Designing a minibinder against a syntrophin PH domain protein

A histidine stood out on one helix of this site, a polar ring among leucines and isoleucines, close to a strand whose backbone was available for pairing. The target was a syntrophin C-terminal PH domain-containing protein from Strongyloidea, possibly just one domain of it. All structures and binding effects here were computed, and none has been tested by experiment.

Target sequence: MLDIFINAYYKSVYAAVIAMQSRTFACSYEGRPSGLVLDIKQGISLYDIPTKSYVWHYRFRDLHSSADDGKVHVLLMFKDERSLNPGKLEPKDIECDEVLAVAYNIHSFLITKIVAADPDFLKQNPLL

Starting binder sequence: MREKLKELVIKKSGHRVKQEYYNSNYVLIKIEDGRKLFPRPESDDTDEEILESLEELLDEFYN

Predicted structure:
Amino acid sequence: MLDIFINAYYKSVYAAVIAMQSRTFACSYEGRPSGLVLDIKQGISLYDIPTKSYVWHYRFRDLHSSADDGKVHVLLMFKDERSLNPGKLEPKDIECDEVLAVAYNIHSFLITKIVAADPDFLKQNPLL
Amino acid sequence: MREKLKELVIKKSGHRVKQEYYNSNYVLIKIEDGRKLFPRPESDDTDEEILESLEELLDEFYN
Repeated sequence: MLDIFINAYYKSVYAAVIAMQSRTFACSYEGRPSGLVLDIKQGISLYDIPTKSYVWHYRFRDLHSSADDGKVHVLLMFKDERSLNPGKLEPKDIECDEVLAVAYNIHSFLITKIVAADPDFLKQNPLL
Repeated sequence: MREKLKELVIKKSGHRVKQEYYNSNYVLIKIEDGRKLFPRPESDDTDEEILESLEELLDEFYN
């Protein structure tokens, strides 16, 4: 009974992520007002509000690692194998009041892409 | 590998691991200071590569 309830809740979270396909969070990057864009197809991008332009864009496959402090900081570590320095880690420190929501959505998008490649993943990893 | 991971977190952060979730495709570490680390391994990452990724992440986040 409890397992069925947890699975139904989890599937509804997946459906919400898939239906949106994109989510944008207000944040700050290098002291500038910004938007962090999570897109299931396009990846992760940082929009700089003052210049009305994108500062960087990476695919989800380029996300090497991440961390958050549960308060205001999200650290994204990218490694772009197509760049001139393919082994170089590129840290992106993002300040956002909605840190838990950002972390949750990054995690949900990653799980969605992993499950698309390995449908049995959730059976083996019920905790997030 | 789990003991090395726990020791590395203490060495770099001064805090203990609160919880850890580990499998072949995904690693999540919750630290006692409220921080969460996602040293996401690629499918063919070795334990050594995962620990190196964790060290880089800790160095960036705590230093």

In the starting model, the binder's third strand paired through Lys36 and Phe38 with the target's Asp68 and Ser66. Binder Tyr26 hydrogen-bonded to that histidine, His107, while the binder's second helix lay across the target's strands. Every substitution below was made in the binder, and each step was compared with the current lead, initially this design.

The first step put histidine in place of Leu28, glutamine in place of Leu57 and phenylalanine in place of Glu60, and it ranked worse. No reliable complex emerged. Leu57 had rested on the target's Ser65 and Ser66, and Glu60 on Leu75, Met77 and Pro91, so added polarity or bulk may have unseated the helix.

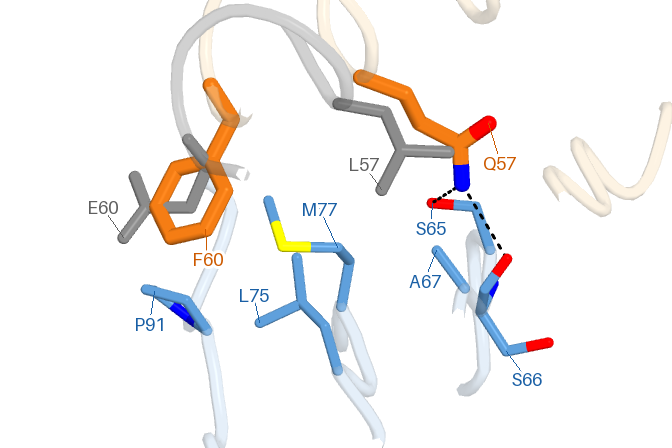
Gln57 and Phe60 near target Ser65, Ser66, Leu75 and Met77, with old side chains gray, new ones orange and target residues blue. The close-ups each come from a single predicted structure, whose polar contacts are dashed; the text counts only contacts that most of the models share.

Glutamate in place of Asn23, methionine in place of Tyr26 and arginine in place of Glu60 were together predicted to be tolerated, with no real gain. Hydrogen bonds to the target's Asn125 and His107 disappeared, but Glu23 found its Tyr10 and Met26 its Ile111. Arg60 still reached target Leu75 and Pro91, suggesting that a long stem mattered more there than the sign of the charge.

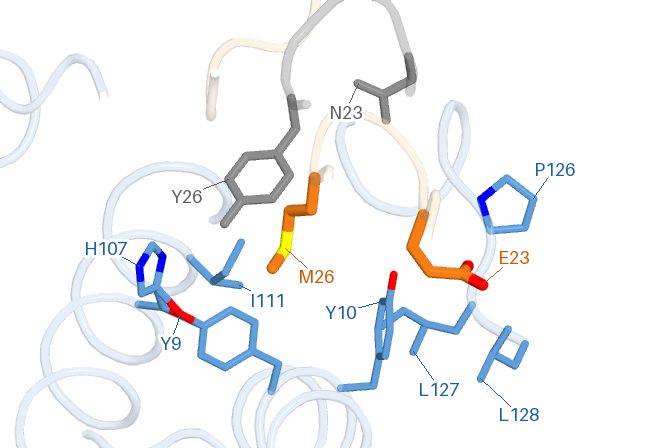
Met26 and Glu23 with target Tyr10, His107 and Ile111.

Next came arginine in place of Gln19, tyrosine in place of Asn25 and isoleucine in place of Arg40. The predicted effect was positive, and this became the current lead. Asn25 had only grazed the target's Asp118 and Phe121, whereas tyrosine laid its ring against Ile114 and Phe121 and hydrogen-bonded to Asp118, a natural fit for a greasy patch with a polar rim. Arg19 reached target Asp3, position 40 lost Leu110 and the pose shifted, so the credit could not be assigned.

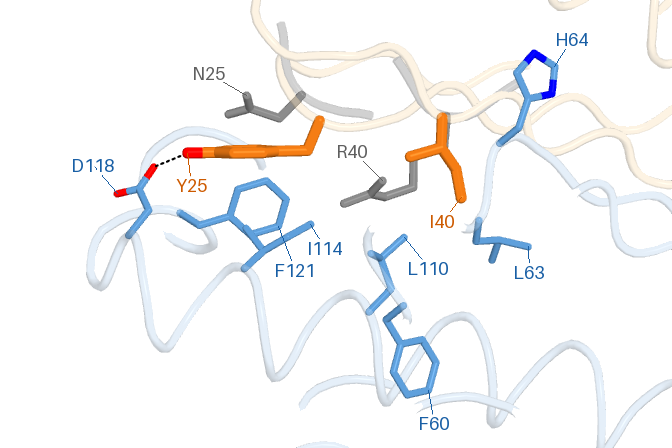
Tyr25 and Ile40 with target Leu110, Ile114, Asp118 and Phe121.

Tyrosine in place of Lys30 with methionine in place of Glu60 was far inferior by the score. The model could not place this binder with confidence. Methionine might have seemed suited to the target's Leu75 and Met77, but either it or the new ring at the marginal position 30 could have been responsible.

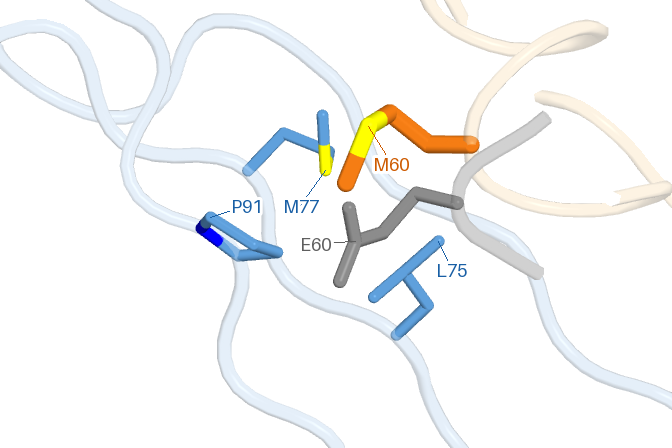
Met60 beside target Leu75, Met77 and Pro91.

With methionine in place of Glu20, the predicted effect was neutral. Neither side chain touched the target consistently, and the contact changes elsewhere brought no net benefit.

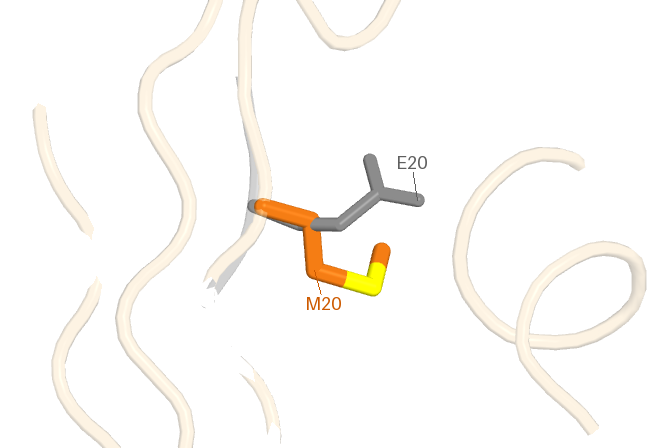
Methionine in place of Glu20, with no target residue near enough to draw.

Lysine in place of Arg35 plus leucine in place of Phe61 made the design much less likely to bind, by the model. Phe61 had covered the target's Ala67, Asp68, Asp69 and Leu75, while Arg35 only brushed Asp68. Both changes looked conservative, and with no dependable pose the cause stayed unclear.

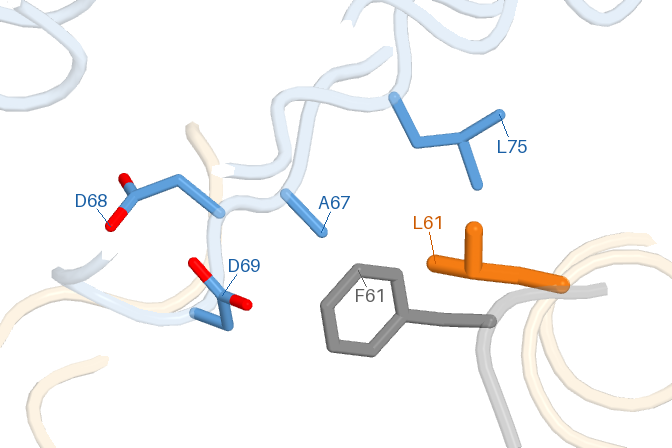
Leu61, laid onto the earlier pose, near target Ala67, Asp68, Asp69 and Leu75.

Proline in place of Ser53 and methionine in place of Leu57 ranked far worse, again without a convincing complex. Ser53 had hydrogen-bonded to the target's His64, and Leu57 had covered Ser65 through Ala67. Proline cannot supply that hydroxyl and may also have bent the helix.

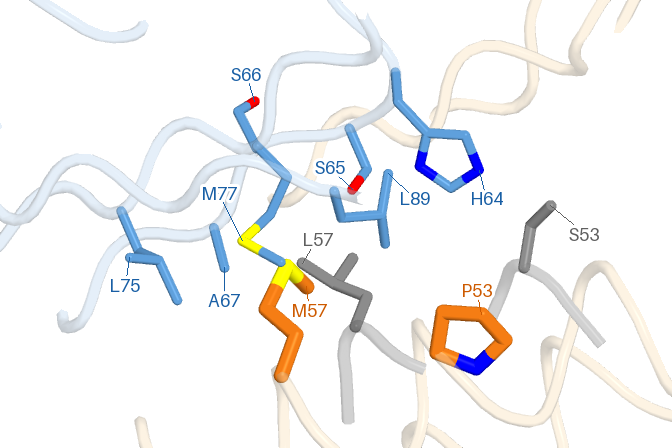
Met57 and Pro53 near target His64, Ser65, Ser66 and Ala67.

Serine in place of Lys36 was predicted to be damaging. Lysine had touched the target only lightly in this lead, and serine actually made a backbone hydrogen bond to Asp68, so local contacts did not explain the result. Farther away, binder Asn23 lost the target's Phe121 and Asn125, and binder Tyr21 lost Leu128.

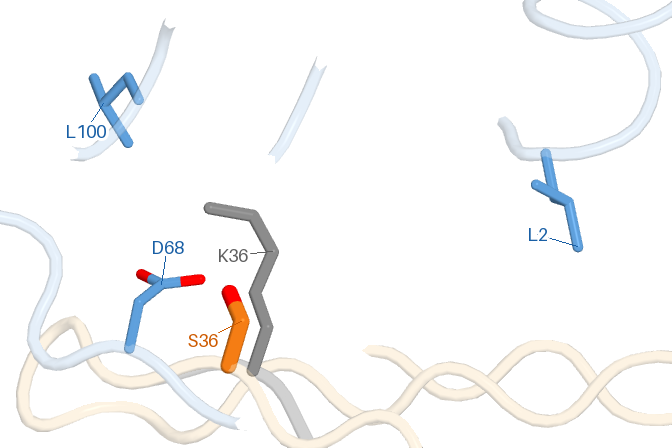
Ser36 with target Leu2, Asp68 and Leu100.

The following step combined leucine in place of Asn23, asparagine in place of Arg35 and phenylalanine in place of Leu37, and the predicted effect was strongly negative. No trustworthy pose remained. Asn23 had lain against the target's Phe121 and Asn125, and the other two sat on the pairing strand, so either region could have suffered.

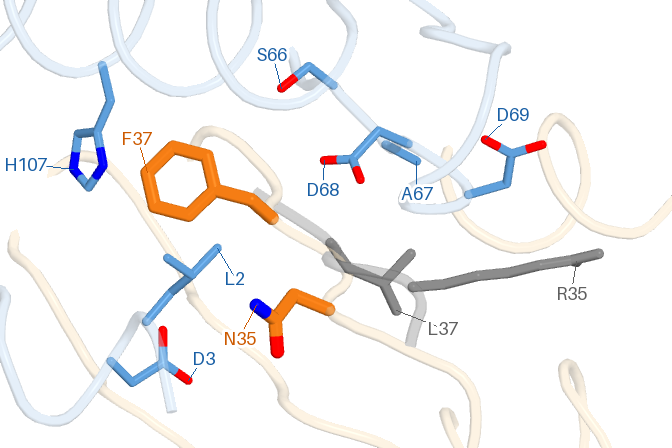
Asn35 and Phe37, laid onto the earlier pose, near target Ser66, Ala67, Asp68 and Asp69.

Proline in place of Glu60, on its own, was predicted to be severely damaging. The binder no longer docked reliably. Proline lacks a backbone amide hydrogen and is short, so it probably disturbed the helix while giving up the reach to target Leu75, Met77 and Pro91.

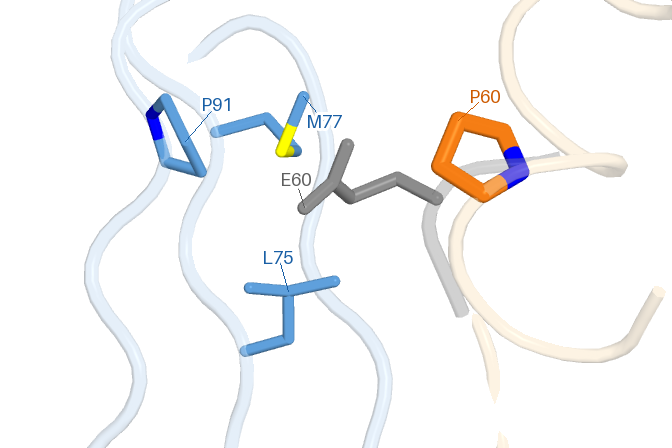
Pro60 beside target Leu75, Met77 and Pro91.

Glycine in place of Leu37, along with proline in place of Glu60, also ranked far worse and gave no credible pose. Leu37 had merely skimmed the target's Ser66. Glycine can loosen a strand, but the proline had already been enough to produce this outcome.

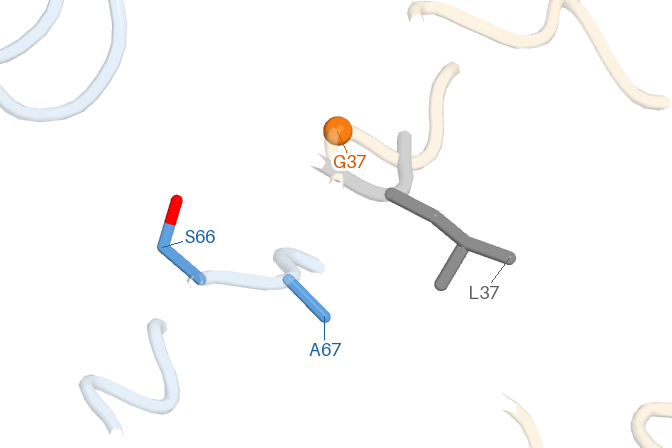
Gly37, laid onto the earlier pose, near target Ser66 and Ala67.

Valine in place of Pro39 and alanine in place of Phe61 proved far superior by the score, and both entered the current lead. Valine touched the target's His64 and Ser65 as lightly as proline had, and alanine surrendered most of the old ring's contacts. Binder Lys36 settled against Asp68, while binder Tyr26 traded His107 for Leu128. Contacts alone hardly explained so large a gain. Valine may have regularized the pairing strand, or the smaller alanine may have eased crowding.

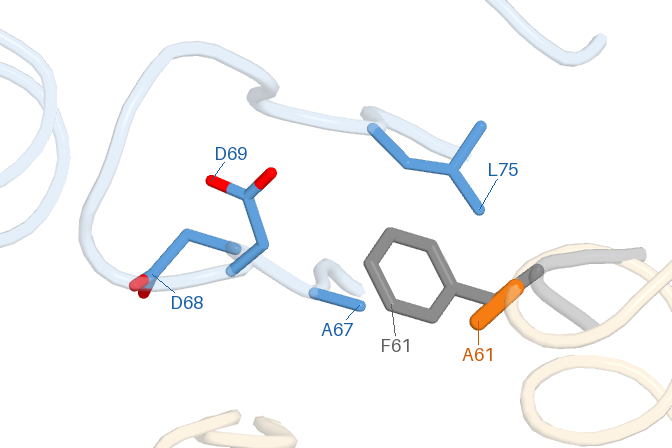
Ala61 near target Ala67, Asp68, Asp69 and Leu75.

Threonine in place of Ser13, phenylalanine in place of Tyr26 and serine in place of Lys36 left the design less likely to bind, by the model. Position 13 stayed off the interface, and the ring at 26 moved from the target's Phe121 and Leu128 to Ile111. Ser36 kept the backbone bond to Asp68 but lost lysine's salt bridge, a plausible cost given that serine had also hurt alone.

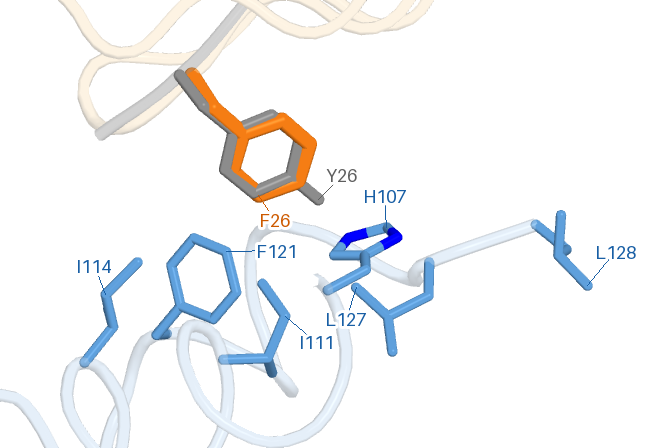
Phe26 with target His107, Ile111, Phe121 and Leu128.

For tyrosine in place of Asn23, lysine in place of Tyr25 and glutamine in place of Val39, the predicted effect was sharply negative. The model found no secure pose. The step removed Asn23's hydrogen bond to target Asn125 and Tyr25's fit against Ile114, Asp118 and Phe121, and it also altered the pairing strand.

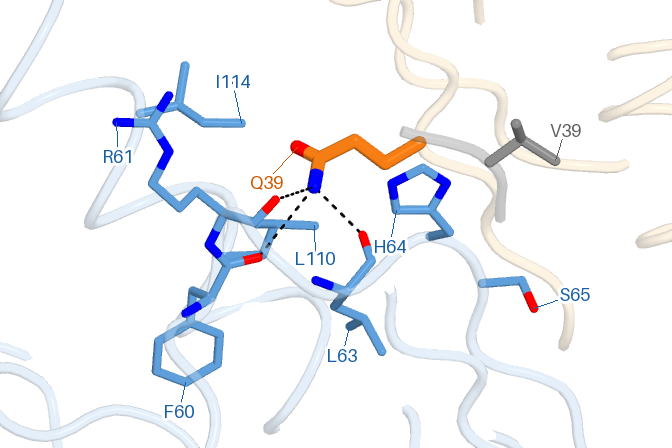
Gln39 near target Leu63, His64 and Ser65.

Isoleucine in place of Asn23 with glutamate in place of Tyr26 ranked much worse. Ile23 exchanged the target's Phe121 and Asn125 for Leu127. Glu26 hydrogen-bonded to His107, but the old ring's packing was gone and binder Tyr25 lost Asp118. A carboxylate probably fitted poorly in such hydrophobic surroundings.

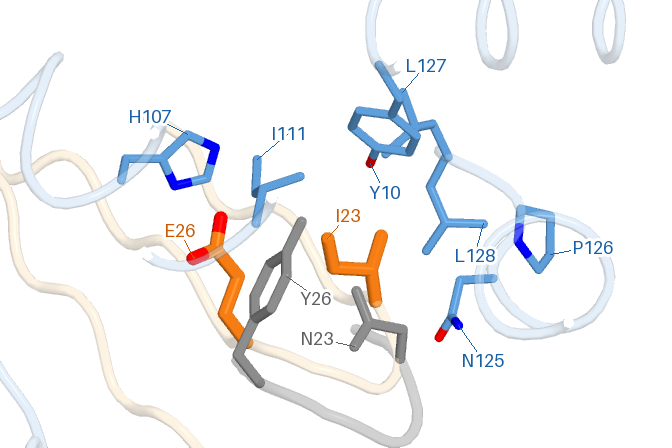
Glu26 and Ile23 with target His107, Ile111, Asn125 and Leu127.

Histidine in place of Tyr21 was predicted to be tolerated, ranking about level, and was not kept. It touched the target's terminal Leu128 where tyrosine had no steady partner, but that peripheral contact apparently added little.

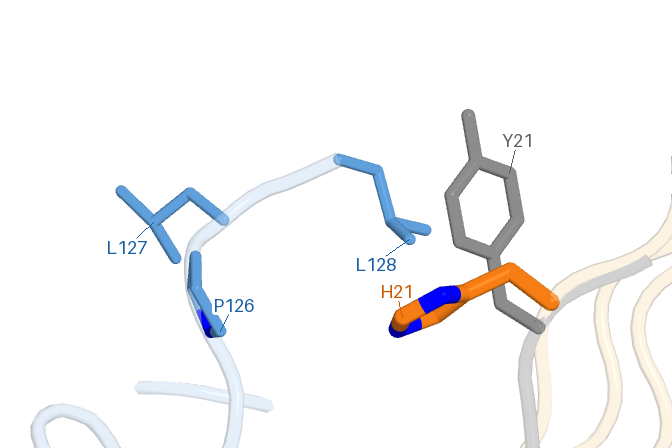
His21 near target Pro126, Leu127 and Leu128.

Leucine in place of Phe38 was predicted to be advantageous and joined the current lead. It kept the backbone bond to target Ser66 and the packing on Leu110, but no longer touched His107. Binder Tyr26 left Leu128, regained its hydrogen bond to His107 and packed against that residue and Leu110. The smaller side chain seemed to have made room for it.

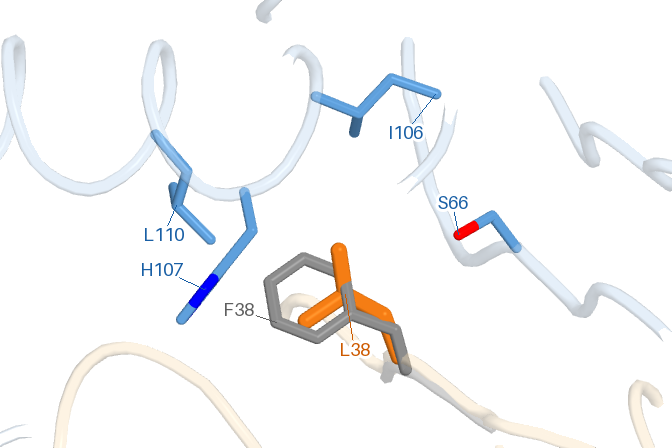
Leu38 with target Ser66, Ile106, His107 and Leu110.

Tyrosine in place of Leu38 was far inferior by the score. The backbone bond to target Ser66 survived, but the ring lay on His107 rather than Leu110, and binder Tyr26 lost its hydrogen bond. As with phenylalanine, a ring here appeared to compete for the histidine, and the hydroxyl may have worsened the fit.

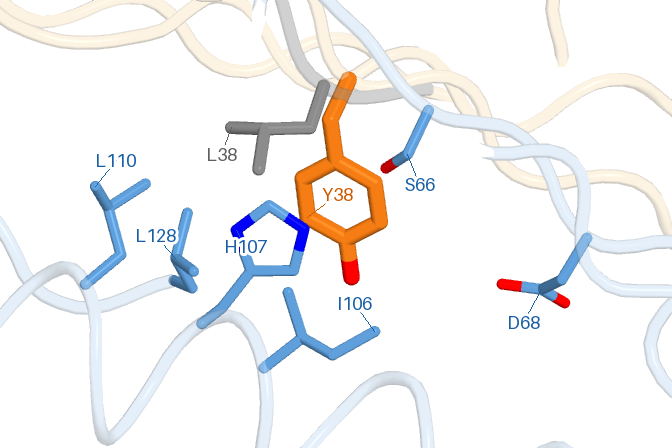
Tyr38 with target Ser66, His107 and Leu110.

The best design overall was therefore the one with Leu38, which also carried Arg19, Tyr25, Val39, Ile40 and Ala61. It ranked far better than the start and had a confidently predicted interface. In it, Ile40 packed on the target's Leu63 and Leu110 and extended the backbone pairing to His64.

Final binder sequence: MREKLKELVIKKSGHRVKREYYNSYYVLIKIEDGRKLLVIPESDDTDEEILESLEELLDEAYN

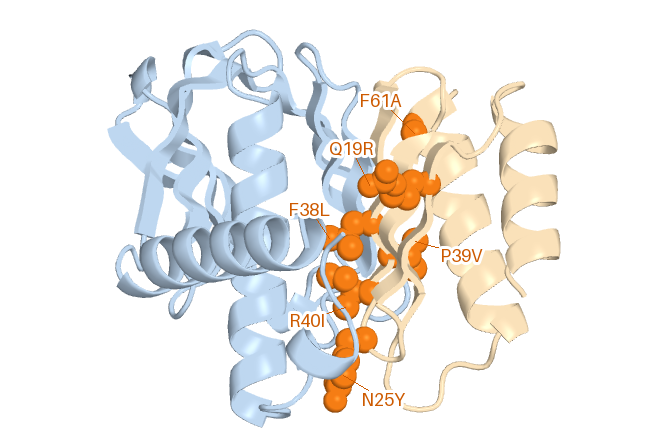
The final complex, with the target pale blue, the binder pale orange and side chains that differ from the start as orange spheres.

The predictions favored a binder strand paired with the target's His64, Ser66 and Asp68, with lysine at binder position 36 to meet the aspartate and aliphatic side chains at 38 and 40 over Leu110. They favored tyrosines at 25 and 26, covering target Ile114 and Phe121 while hydrogen-bonding to Asp118 and His107, and Val39 with Ala61, although the support for these came from combined substitutions. On the binder's second helix, the preferred design kept Ser53 for target His64, Leu57 over Ser65 through Ala67, and a long charged side chain at 60 across Leu75, Met77 and Pro91. The clearest things to avoid, by the model, were proline at 60, serine at 36 and an aromatic ring at 38, especially tyrosine.